Q: The target is a putative archaeal addiction module toxin of the RelE/StbE family: MAFRPLLPSHFHKQFKKLTKKDAALEQRFGKKIKAICENPEIGEPKSHNLKGLRGDHVDPFVIIYGVFGDFIVFVHVDHHDKAYAAAYEIAKALTEDEGLLATLAKVGVTSEELVAFVKSIGK
The starting design is a 93-residue minibinder: MKELTEDQIDQIPYALADYLQIEMGFDFSAIFKFADKAKKVLKKYNDKISKAFPSLTLIEFIIFIMDEMEKNKESLKNDDEAVEFLEKLILKN

Co-folded model of the target and the binder:
Amino acid sequence: MAFRPLLPSHFHKQFKKLTKKDAALEQRFGKKIKAICENPEIGEPKSHNLKGLRGDHVDPFVIIYGVFGDFIVFVHVDHHDKAYAAAYEIAKALTEDEGLLATLAKVGVTSEELVAFVKSIGK
Amino acid sequence: MKELTEDQIDQIPYALADYLQIEMGFDFSAIFKFADKAKKVLKKYNDKISKAFPSLTLIEFIIFIMDEMEKNKESLKNDDEAVEFLEKLILKN
């Protein structure tokens, strides 16, 4: 059964920023997101402070995400040189994304469940 | 609800776009087009929104819109219909 993507505000902004004026890259990102939702194990599991997240390449970029119940939370996307250094703080800030909180409320996921997911990163 | 800040006008369309993708099967091209257009609608009607929904928090306002979209799925087939729906919803309140 395919997972459903969650695209928090930061990920949306990064996706749009990186794919602006690059329709081919937009299609490659979209295809990768679909593939991740069909099988989240295709991305490489991360370790240390990013333990619990996975990364998968759309060279020269990497998409950083985590499995969250029936969803895939898409945390960050950036050039592979920079993406991992920023990912921890971006993931920790997810609990402050009011749009994400609204979406989760609509689909029956509590804010406490999101907080627990975020706290688990790096443990 | 007070007038939406610039950050909120930017954030609300992304939340609605994500909901449309999850619940109504919009593809990524459609959700980005929706978000761009919805941002303009929120800017245009910011004053109306604050006066029409004085008691709602931001999260409650977003959920209200999502609830109305759910009730009217059959008329939300693409980004243009979703934007028109959002605009009409704001104007009728």
């Amino acid at each position: 059964m395919a997972f459903r993507p969650l695209l928090p505000s930061h990920f949306h902004k990064q996706f749009k920023k990186l794919t602006k004026k690059d329709a081919a890259l937009e299609q490659r990102f979209g295809k990768k997101i679909k593939a991740i939702c069909e099988n989240p194990e295709i991305g490489e599991p991360k370790s240390h402070n990013l333990k619990g997240l996975r990364g998968d390449h759309v060279d020269p970029f990497v998409i950083i995400y985590g499995v969250f119940g029936d969803f895939i939370v898409f945390v960050h996307v950036d050039h592979h040189d920079k993406a991992y250094a920023a990912a921890y703080e971006i993931a920790k800030a997810l609990t402050e994304d009011e749009g994400l909180l609204a979406t989760l409320a609509k689909v029956g996921v509590t804010s406490e469940e999101l907080v627990a997911f975020v706290k688990s990163i790096g443990k | 609800m007070k007038e939406l800040t610039e950050d909120q006008i930017d954030q609300i369309p992304y939340a609605l776009a994500d909901y449309l993708q999850i619940e109504m099967g919009f593809d990524f091209s459609a959700i980005f087009k929706f978000a761009d257009k919805a941002k303009k609608v929120l800017k245009k009607y910011n004053d109306k929104i604050s006066k029409a929904f004085p008691s709602l928090t931001l999260i409650e306002f977003i959920i209200f819109i999502m609830d109305e979209m759910e009730k009217n799925k059959e008329s939300l087939k693409n980004d243009d219909e979703a934007v028109e729906f959002l605009e009409k919803l704001i104007l009728k309140n």
How does it sit?

A: Binder helix 1 lies along the target's Arg4 to Lys13 stretch, helix 2 meets a patch around target Phe15 and Ile33, and helix 3 rests against the target helix bearing Glu98, Ala102 and Lys106. All structures here are modelled, and all binding effects are computed from them rather than measured.

Q: Binder Ser29 grazes target Glu26. What does p.Ser29Val do?

A: Predicted binding is about the same, so the start remains the incumbent, the best design so far. Val29 finds no lasting partner, and binder Asp10 loses its salt bridge to target Lys13 at no evident cost.

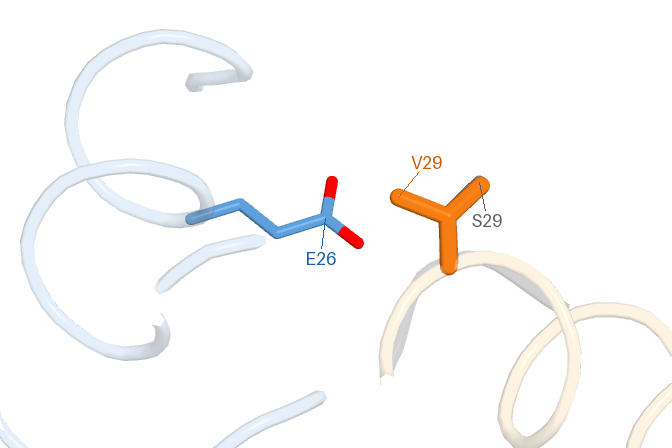
The edit p.Ser29Val is shown by target Glu26, with the old side chain gray, the new one orange and the target blue. These views use one predicted model apiece and draw its polar contacts as dashes; the discussion ignores those that don't recur across predictions.

Q: In helix 1, Ala15 touches target Gly99 and Gln21 touches target Pro5. What about p.Ala15Gly with p.Gln21Asn?

A: This variant is predicted to bind more tightly and becomes the incumbent. Gly15's backbone hydrogen-bonds to target Thr103, while Asn21 only brushes Pro5. Binder Ile22 gains target Leu6 and Phe71, and binder Glu23 gains target Val107. Removing a methyl may let the helix settle closer, though neither edit is isolated.

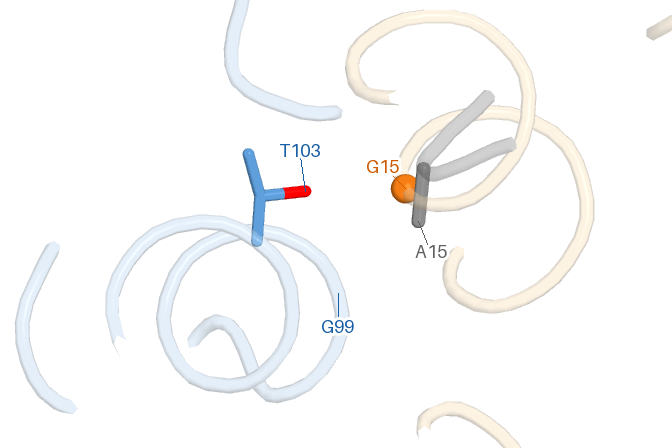
The edit p.Ala15Gly appears with target Gly99 and Thr103.

Q: Binder Ile22 meets target Arg4, Leu6 and Phe71, while binder Glu23 and Asp36 form salt bridges with target Arg4 and Lys16. What of p.Ile22Val, p.Glu23Asp and p.Asp36Val?

A: Together they underperform badly in silico. Val22 trades Leu6 and Phe71 for target Pro5, Asp23 keeps its bridge but loses target Val107, and Val36 hardly reaches Lys16. The shorter helix 1 side chains probably cover less nonpolar surface.

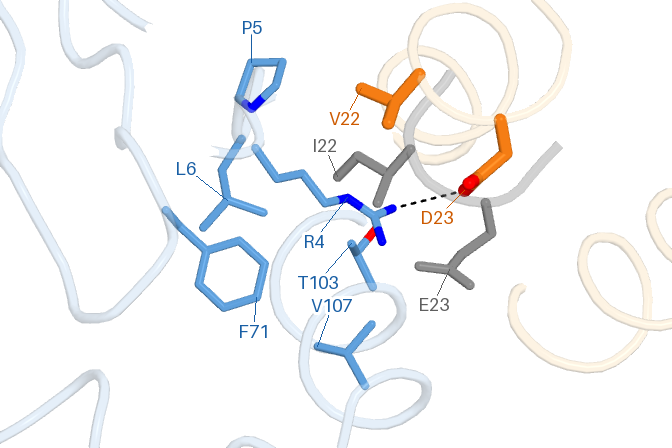
The edits p.Ile22Val and p.Glu23Asp appear with target Arg4, Pro5, Leu6, Phe71 and Val107.

Q: Binder Gln11 hydrogen-bonds to the backbone of target Glu98. Does p.Gln11Lys matter?

A: The prediction hardly moves, and the incumbent stays. Lys11 bonds to the backbone of target Glu96 instead, apparently an even trade.

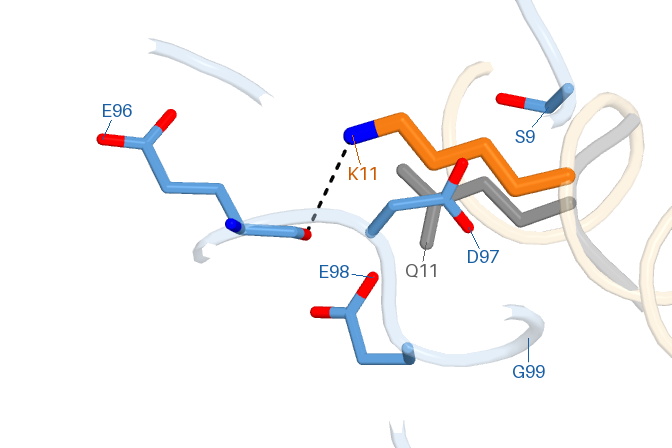
The edit p.Gln11Lys is drawn near target Glu96 and Glu98.

Q: Met66, in binder helix 3, lies against target Ala102, Thr103 and Lys106. How does p.Met66Asn fare?

A: It is predicted to bind far more weakly. Asn66 retains only Lys106, and binder Gly15 and Ile22 lose target Thr103 and Phe71, respectively. A short polar amide probably cannot fill the space methionine occupies.

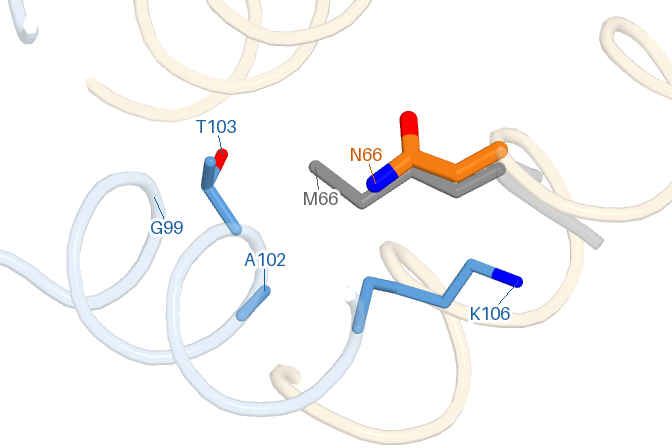
The edit p.Met66Asn faces target Ala102, Thr103 and Lys106.

Q: Binder Gln11 has its backbone bond, and binder Tyr19 leans on target Lys106. What about p.Gln11Tyr plus p.Tyr19His?

A: The pair underperforms by a wide margin in silico. Tyr11 gives up the bond to rest on target Ser9 and Lys13, while His19 still meets Lys106. Binder Ile22 and Glu23 lose nonpolar contacts, suggesting that one or both edits shift helix 1.

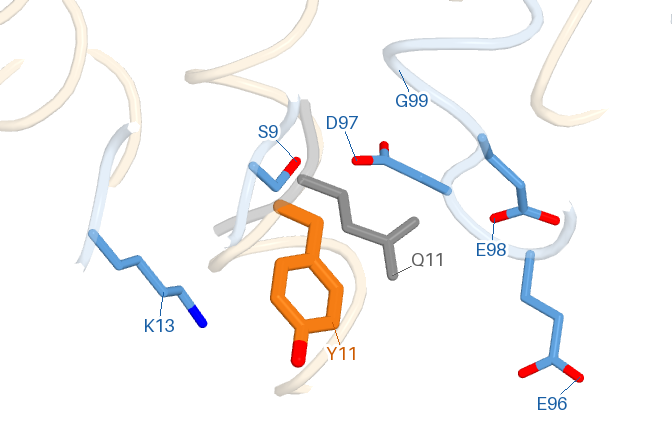
The edit p.Gln11Tyr appears with target Ser9, Lys13 and Glu98.

Q: Binder Asp36 and Asp67 pair with target Lys16 and Lys106, and binder Ile59 touches target Glu98, Leu101 and Ala102. What follows p.Asp36Ala, p.Ile59Arg and p.Asp67Lys?

A: Computed binding stays level, and the edits are not kept. Both aspartate bridges vanish, though Lys67 still lies against Lys106. Arg59 keeps Leu101 and Ala102 and forms a bridge to Glu98, which may offset the losses.

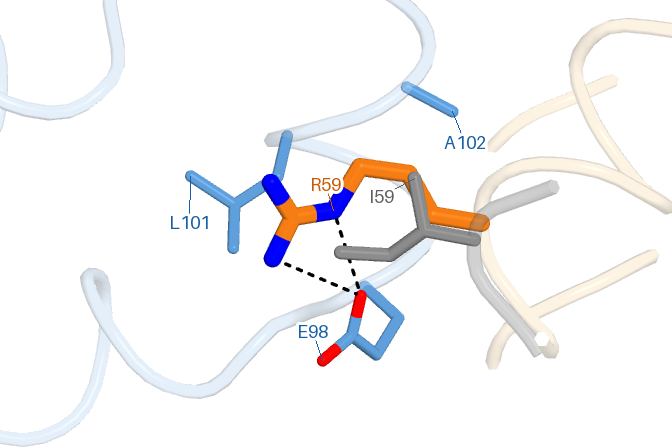
The edit p.Ile59Arg faces target Glu98, Leu101 and Ala102.

Q: Binder Ile63 shares target Ala102 with binder Ile59. What about p.Ile59Lys and p.Ile63Met?

A: This variant is expected to bind more weakly. Lys59 merely grazes target Ala105, and Met63 moves to target Ala105 and Lys106. Both leave Ala102, a plausible cost, and lysine makes no bridge to target Glu98 despite its charge.

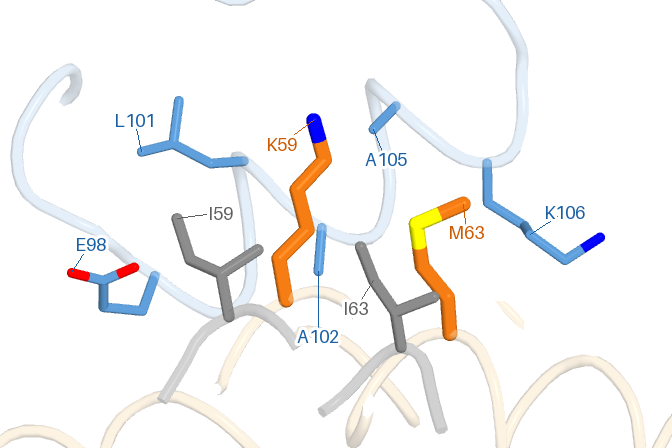
The edits p.Ile59Lys and p.Ile63Met appear with target Glu98, Ala102, Ala105 and Lys106.

Q: Binder Gln11 bonds to target Glu98, binder Met24 has no regular partner, and binder Asp67 pairs with target Lys106. What of p.Gln11Lys, p.Met24Leu and p.Asp67Ser?

A: In silico, they underperform. Lys11 makes only glancing contacts, Leu24 stays unengaged, and Ser67 hydrogen-bonds to Lys106. Since p.Gln11Lys alone is neutral, the lost salt bridge or altered packing within the binder may be responsible.

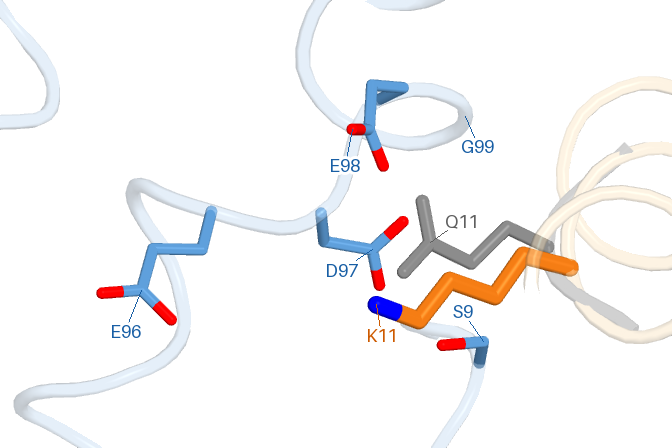
The edit p.Gln11Lys is drawn with target Ser9, Glu96 and Glu98.

Q: Binder Glu23 reaches target Arg4 and Val107, and binder Met66 covers target Ala102, Thr103 and Lys106. And p.Glu23Gln with p.Met66His?

A: The variant is predicted to bind much more weakly. Neutral Gln23 loses the salt bridge and scarcely meets either partner, while His66 misses Thr103. As with asparagine, a polar group seems a poor substitute for methionine, though either edit could contribute.

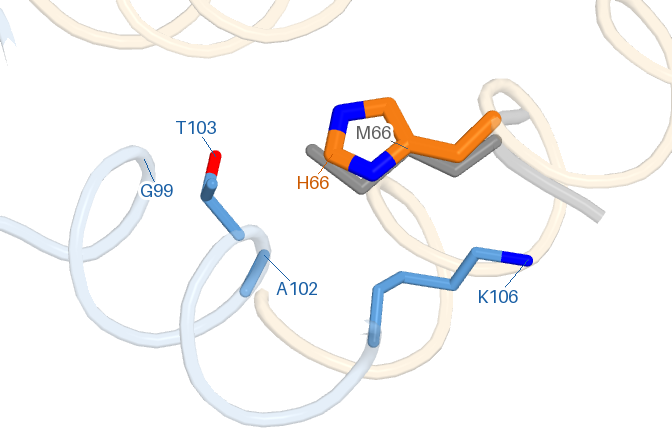
The edit p.Met66His faces target Ala102, Thr103 and Lys106.

Q: Binder Asp18 sits against target Leu6 and Leu7, hydrogen-bonding to the latter's backbone. What does p.Asp18Asn do?

A: It outperforms the incumbent in silico and replaces it. Asn18 keeps those contacts and adds a bond to the backbone of target Pro5. The likely reason is that an amide can donate hydrogen bonds as well as accept them, without burying a charge. The gain comes despite binder Ile22 leaving target Leu6 and Phe71.

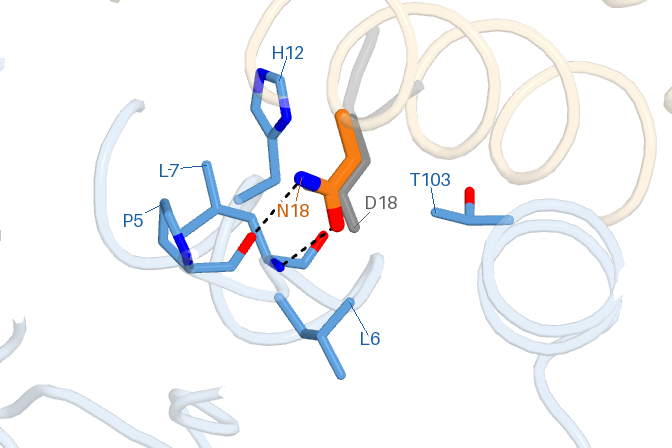
The edit p.Asp18Asn lies beside target Pro5, Leu6 and Leu7.

Q: Binder Glu3, in a loop, has no stable target contact, and binder Ile59 now touches target Leu101 and Ala102. What about p.Glu3Leu with p.Ile59Arg?

A: The prediction is a tie, so neither is kept. Leu3 remains unengaged, while Arg59 retains both contacts and bridges to target Glu98. An exposed ion pair may barely repay the cost of displacing water.

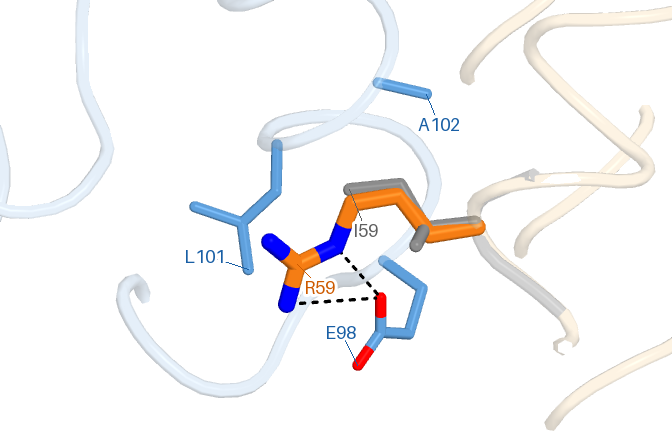
The edit p.Ile59Arg appears with target Glu98, Leu101 and Ala102.

Q: Binder Ile12 also lacks a steady partner. And p.Ile12Val?

A: Modelled binding is essentially unchanged, and the incumbent stands. Val12 stays off the target too, so the missing methyl presumably matters little.

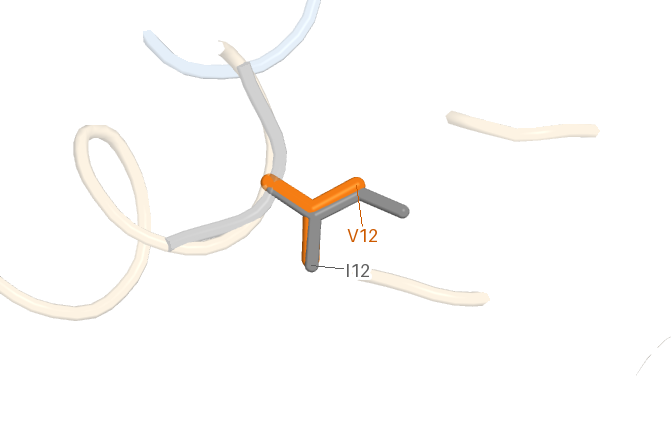
The edit p.Ile12Val is shown with no target residue close enough to draw.

Q: Binder Glu23 pairs with target Arg4. In helix 2, Phe28 covers target Leu7, Gly30 and Ile33, and its neighbour Phe32 covers target His12 and Phe15. What of p.Glu23Phe, p.Phe28Glu and p.Phe32Val?

A: They underperform severely in silico. Phe23 holds only target Val107, Glu28 skims Gly30 and Ile33, and Val32 loses His12. Binder Asn18 also loses its bond to target Pro5. A broken salt bridge, a charge on a nonpolar patch and reduced bulk could all contribute.

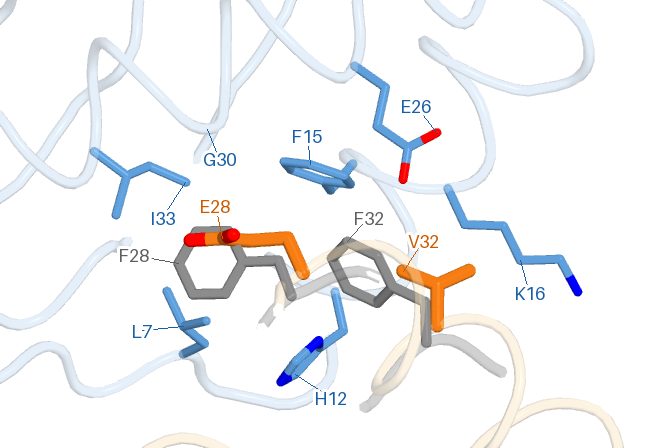
The edits p.Phe28Glu and p.Phe32Val face target Leu7, His12, Phe15, Gly30 and Ile33.

Q: Binder Pro13 has no lasting target contact, while binder Phe28 and Ile59 sit on their nonpolar patches. What about p.Pro13Arg, p.Phe28Leu and p.Ile59Arg?

A: This variant is predicted to bind more tightly, and all three edits carry forward. Leu28 keeps target Gly30 and Ile33, Arg59 bridges to target Glu98, and binder Asp7 gains a bridge to target Lys13. Arg13 sits near the like charge of target Lys16, which does not explain a gain. Replacing proline may steady helix 1, but no edit is isolated, and the earlier Arg59 variants only tie.

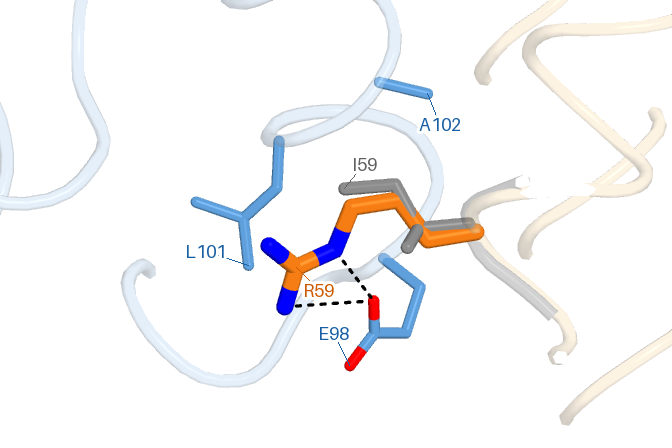
The edit p.Ile59Arg is drawn against target Glu98, Leu101 and Ala102.

Q: Binder Ala35 is unengaged, and binder Ile62 touches target Glu98 and Ala102. How do p.Ala35Val and p.Ile62His fare?

A: The pair underperforms in silico. Val35 finds no partner, and His62 exchanges Glu98 for target Gly99. Binder Asp7 loses its salt bridge and binder Gln11 its hydrogen bond, so the ring may disturb how helix 1 sits.

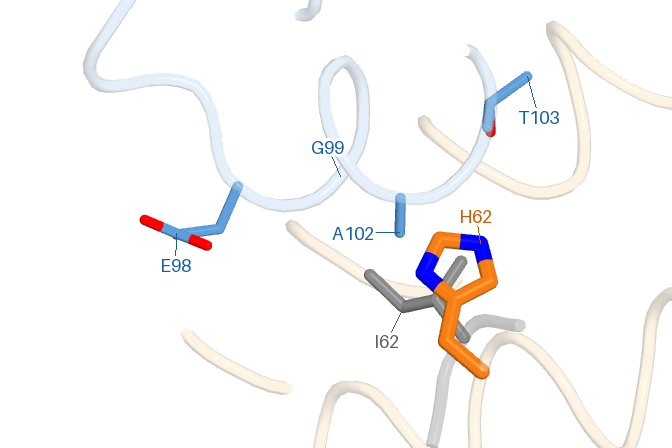
The edit p.Ile62His appears with target Glu98, Gly99 and Ala102.

Q: Binder Arg59 and Asp67 pair with target Glu98 and Lys106. What about p.Arg59Ser with p.Asp67Glu?

A: The design is expected to bind more weakly. Ser59 hydrogen-bonds to Glu98 but leaves target Leu101 and Ala102, and Glu67 touches Lys106 without pairing. Losing that packing and both bridges probably accounts for it.

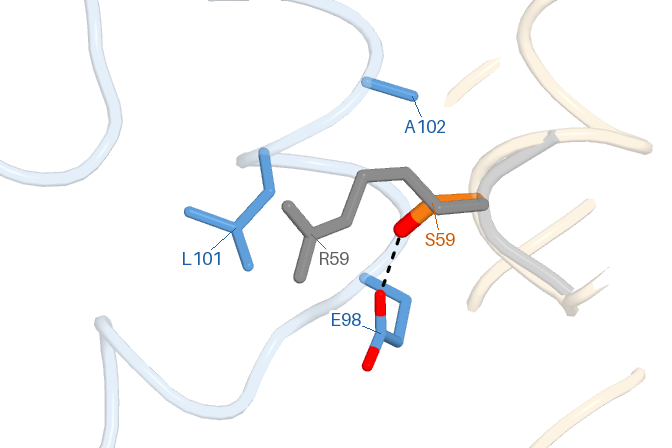
The edit p.Arg59Ser faces target Glu98, Leu101 and Ala102.

Q: Binder Gly15 bonds to target Thr103, and binder Ile22 now meets target Arg4, Pro5 and Thr103. What do p.Gly15Ala and p.Ile22Glu do?

A: The variant is predicted to bind far more weakly. Ala15 returns to target Gly99 without the bond, and Glu22 bridges to Arg4 but drops its other partners. Binder Asn18 loses target Pro5 and Leu6. The new ion pair apparently cannot replace a close fit.

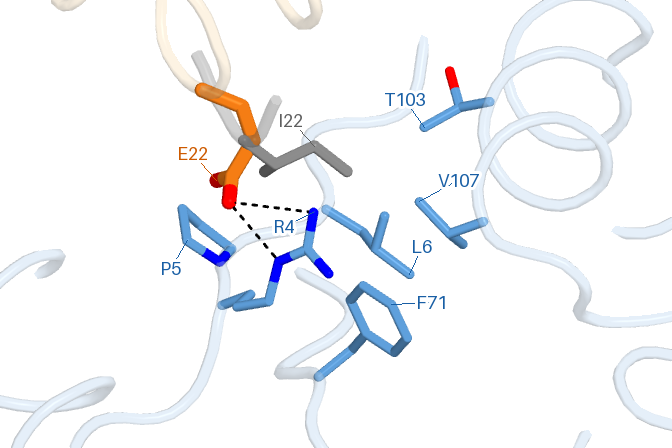
The edit p.Ile22Glu appears with target Arg4, Pro5 and Thr103.

Q: Which design is best overall?

A: The one carrying p.Pro13Arg, p.Ala15Gly, p.Asp18Asn, p.Gln21Asn, p.Phe28Leu and p.Ile59Arg: MKELTEDQIDQIRYGLANYLNIEMGFDLSAIFKFADKAKKVLKKYNDKISKAFPSLTLREFIIFIMDEMEKNKESLKNDDEAVEFLEKLILKN
It is predicted to bind far more tightly than the start, with a confidently modelled interface.

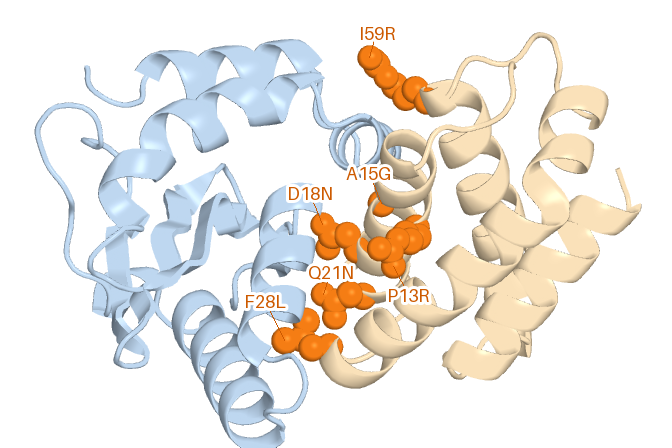
The final complex shows the target in pale blue, the binder in pale orange and the changed side chains as orange spheres.

Q: What does this target want from a binder?

A: The predictions favor a closely seated helix 1, with tiny Gly15 by target Thr103, the Asn18 amide on the backbone of target Pro5 and Leu7, nonpolar binder Ile22, and acidic binder Glu23 reaching target Arg4. Of the gains, only that from Asn18 is isolated.

They also favor sizeable hydrophobic side chains at binder positions 28 and 32, facing target Ile33 and Phe15. In helix 3, they favor Ile62, Ile63 and especially Met66 around target Ala102, isoleucine or arginine at binder position 59, and acidic side chains near target Lys106, although losing one bridge there is sometimes tolerated.

They disfavor polar replacements for binder Met66 and, on the evidence of combined edits, charge at binder positions 22 or 28 and shorter side chains that give up packing.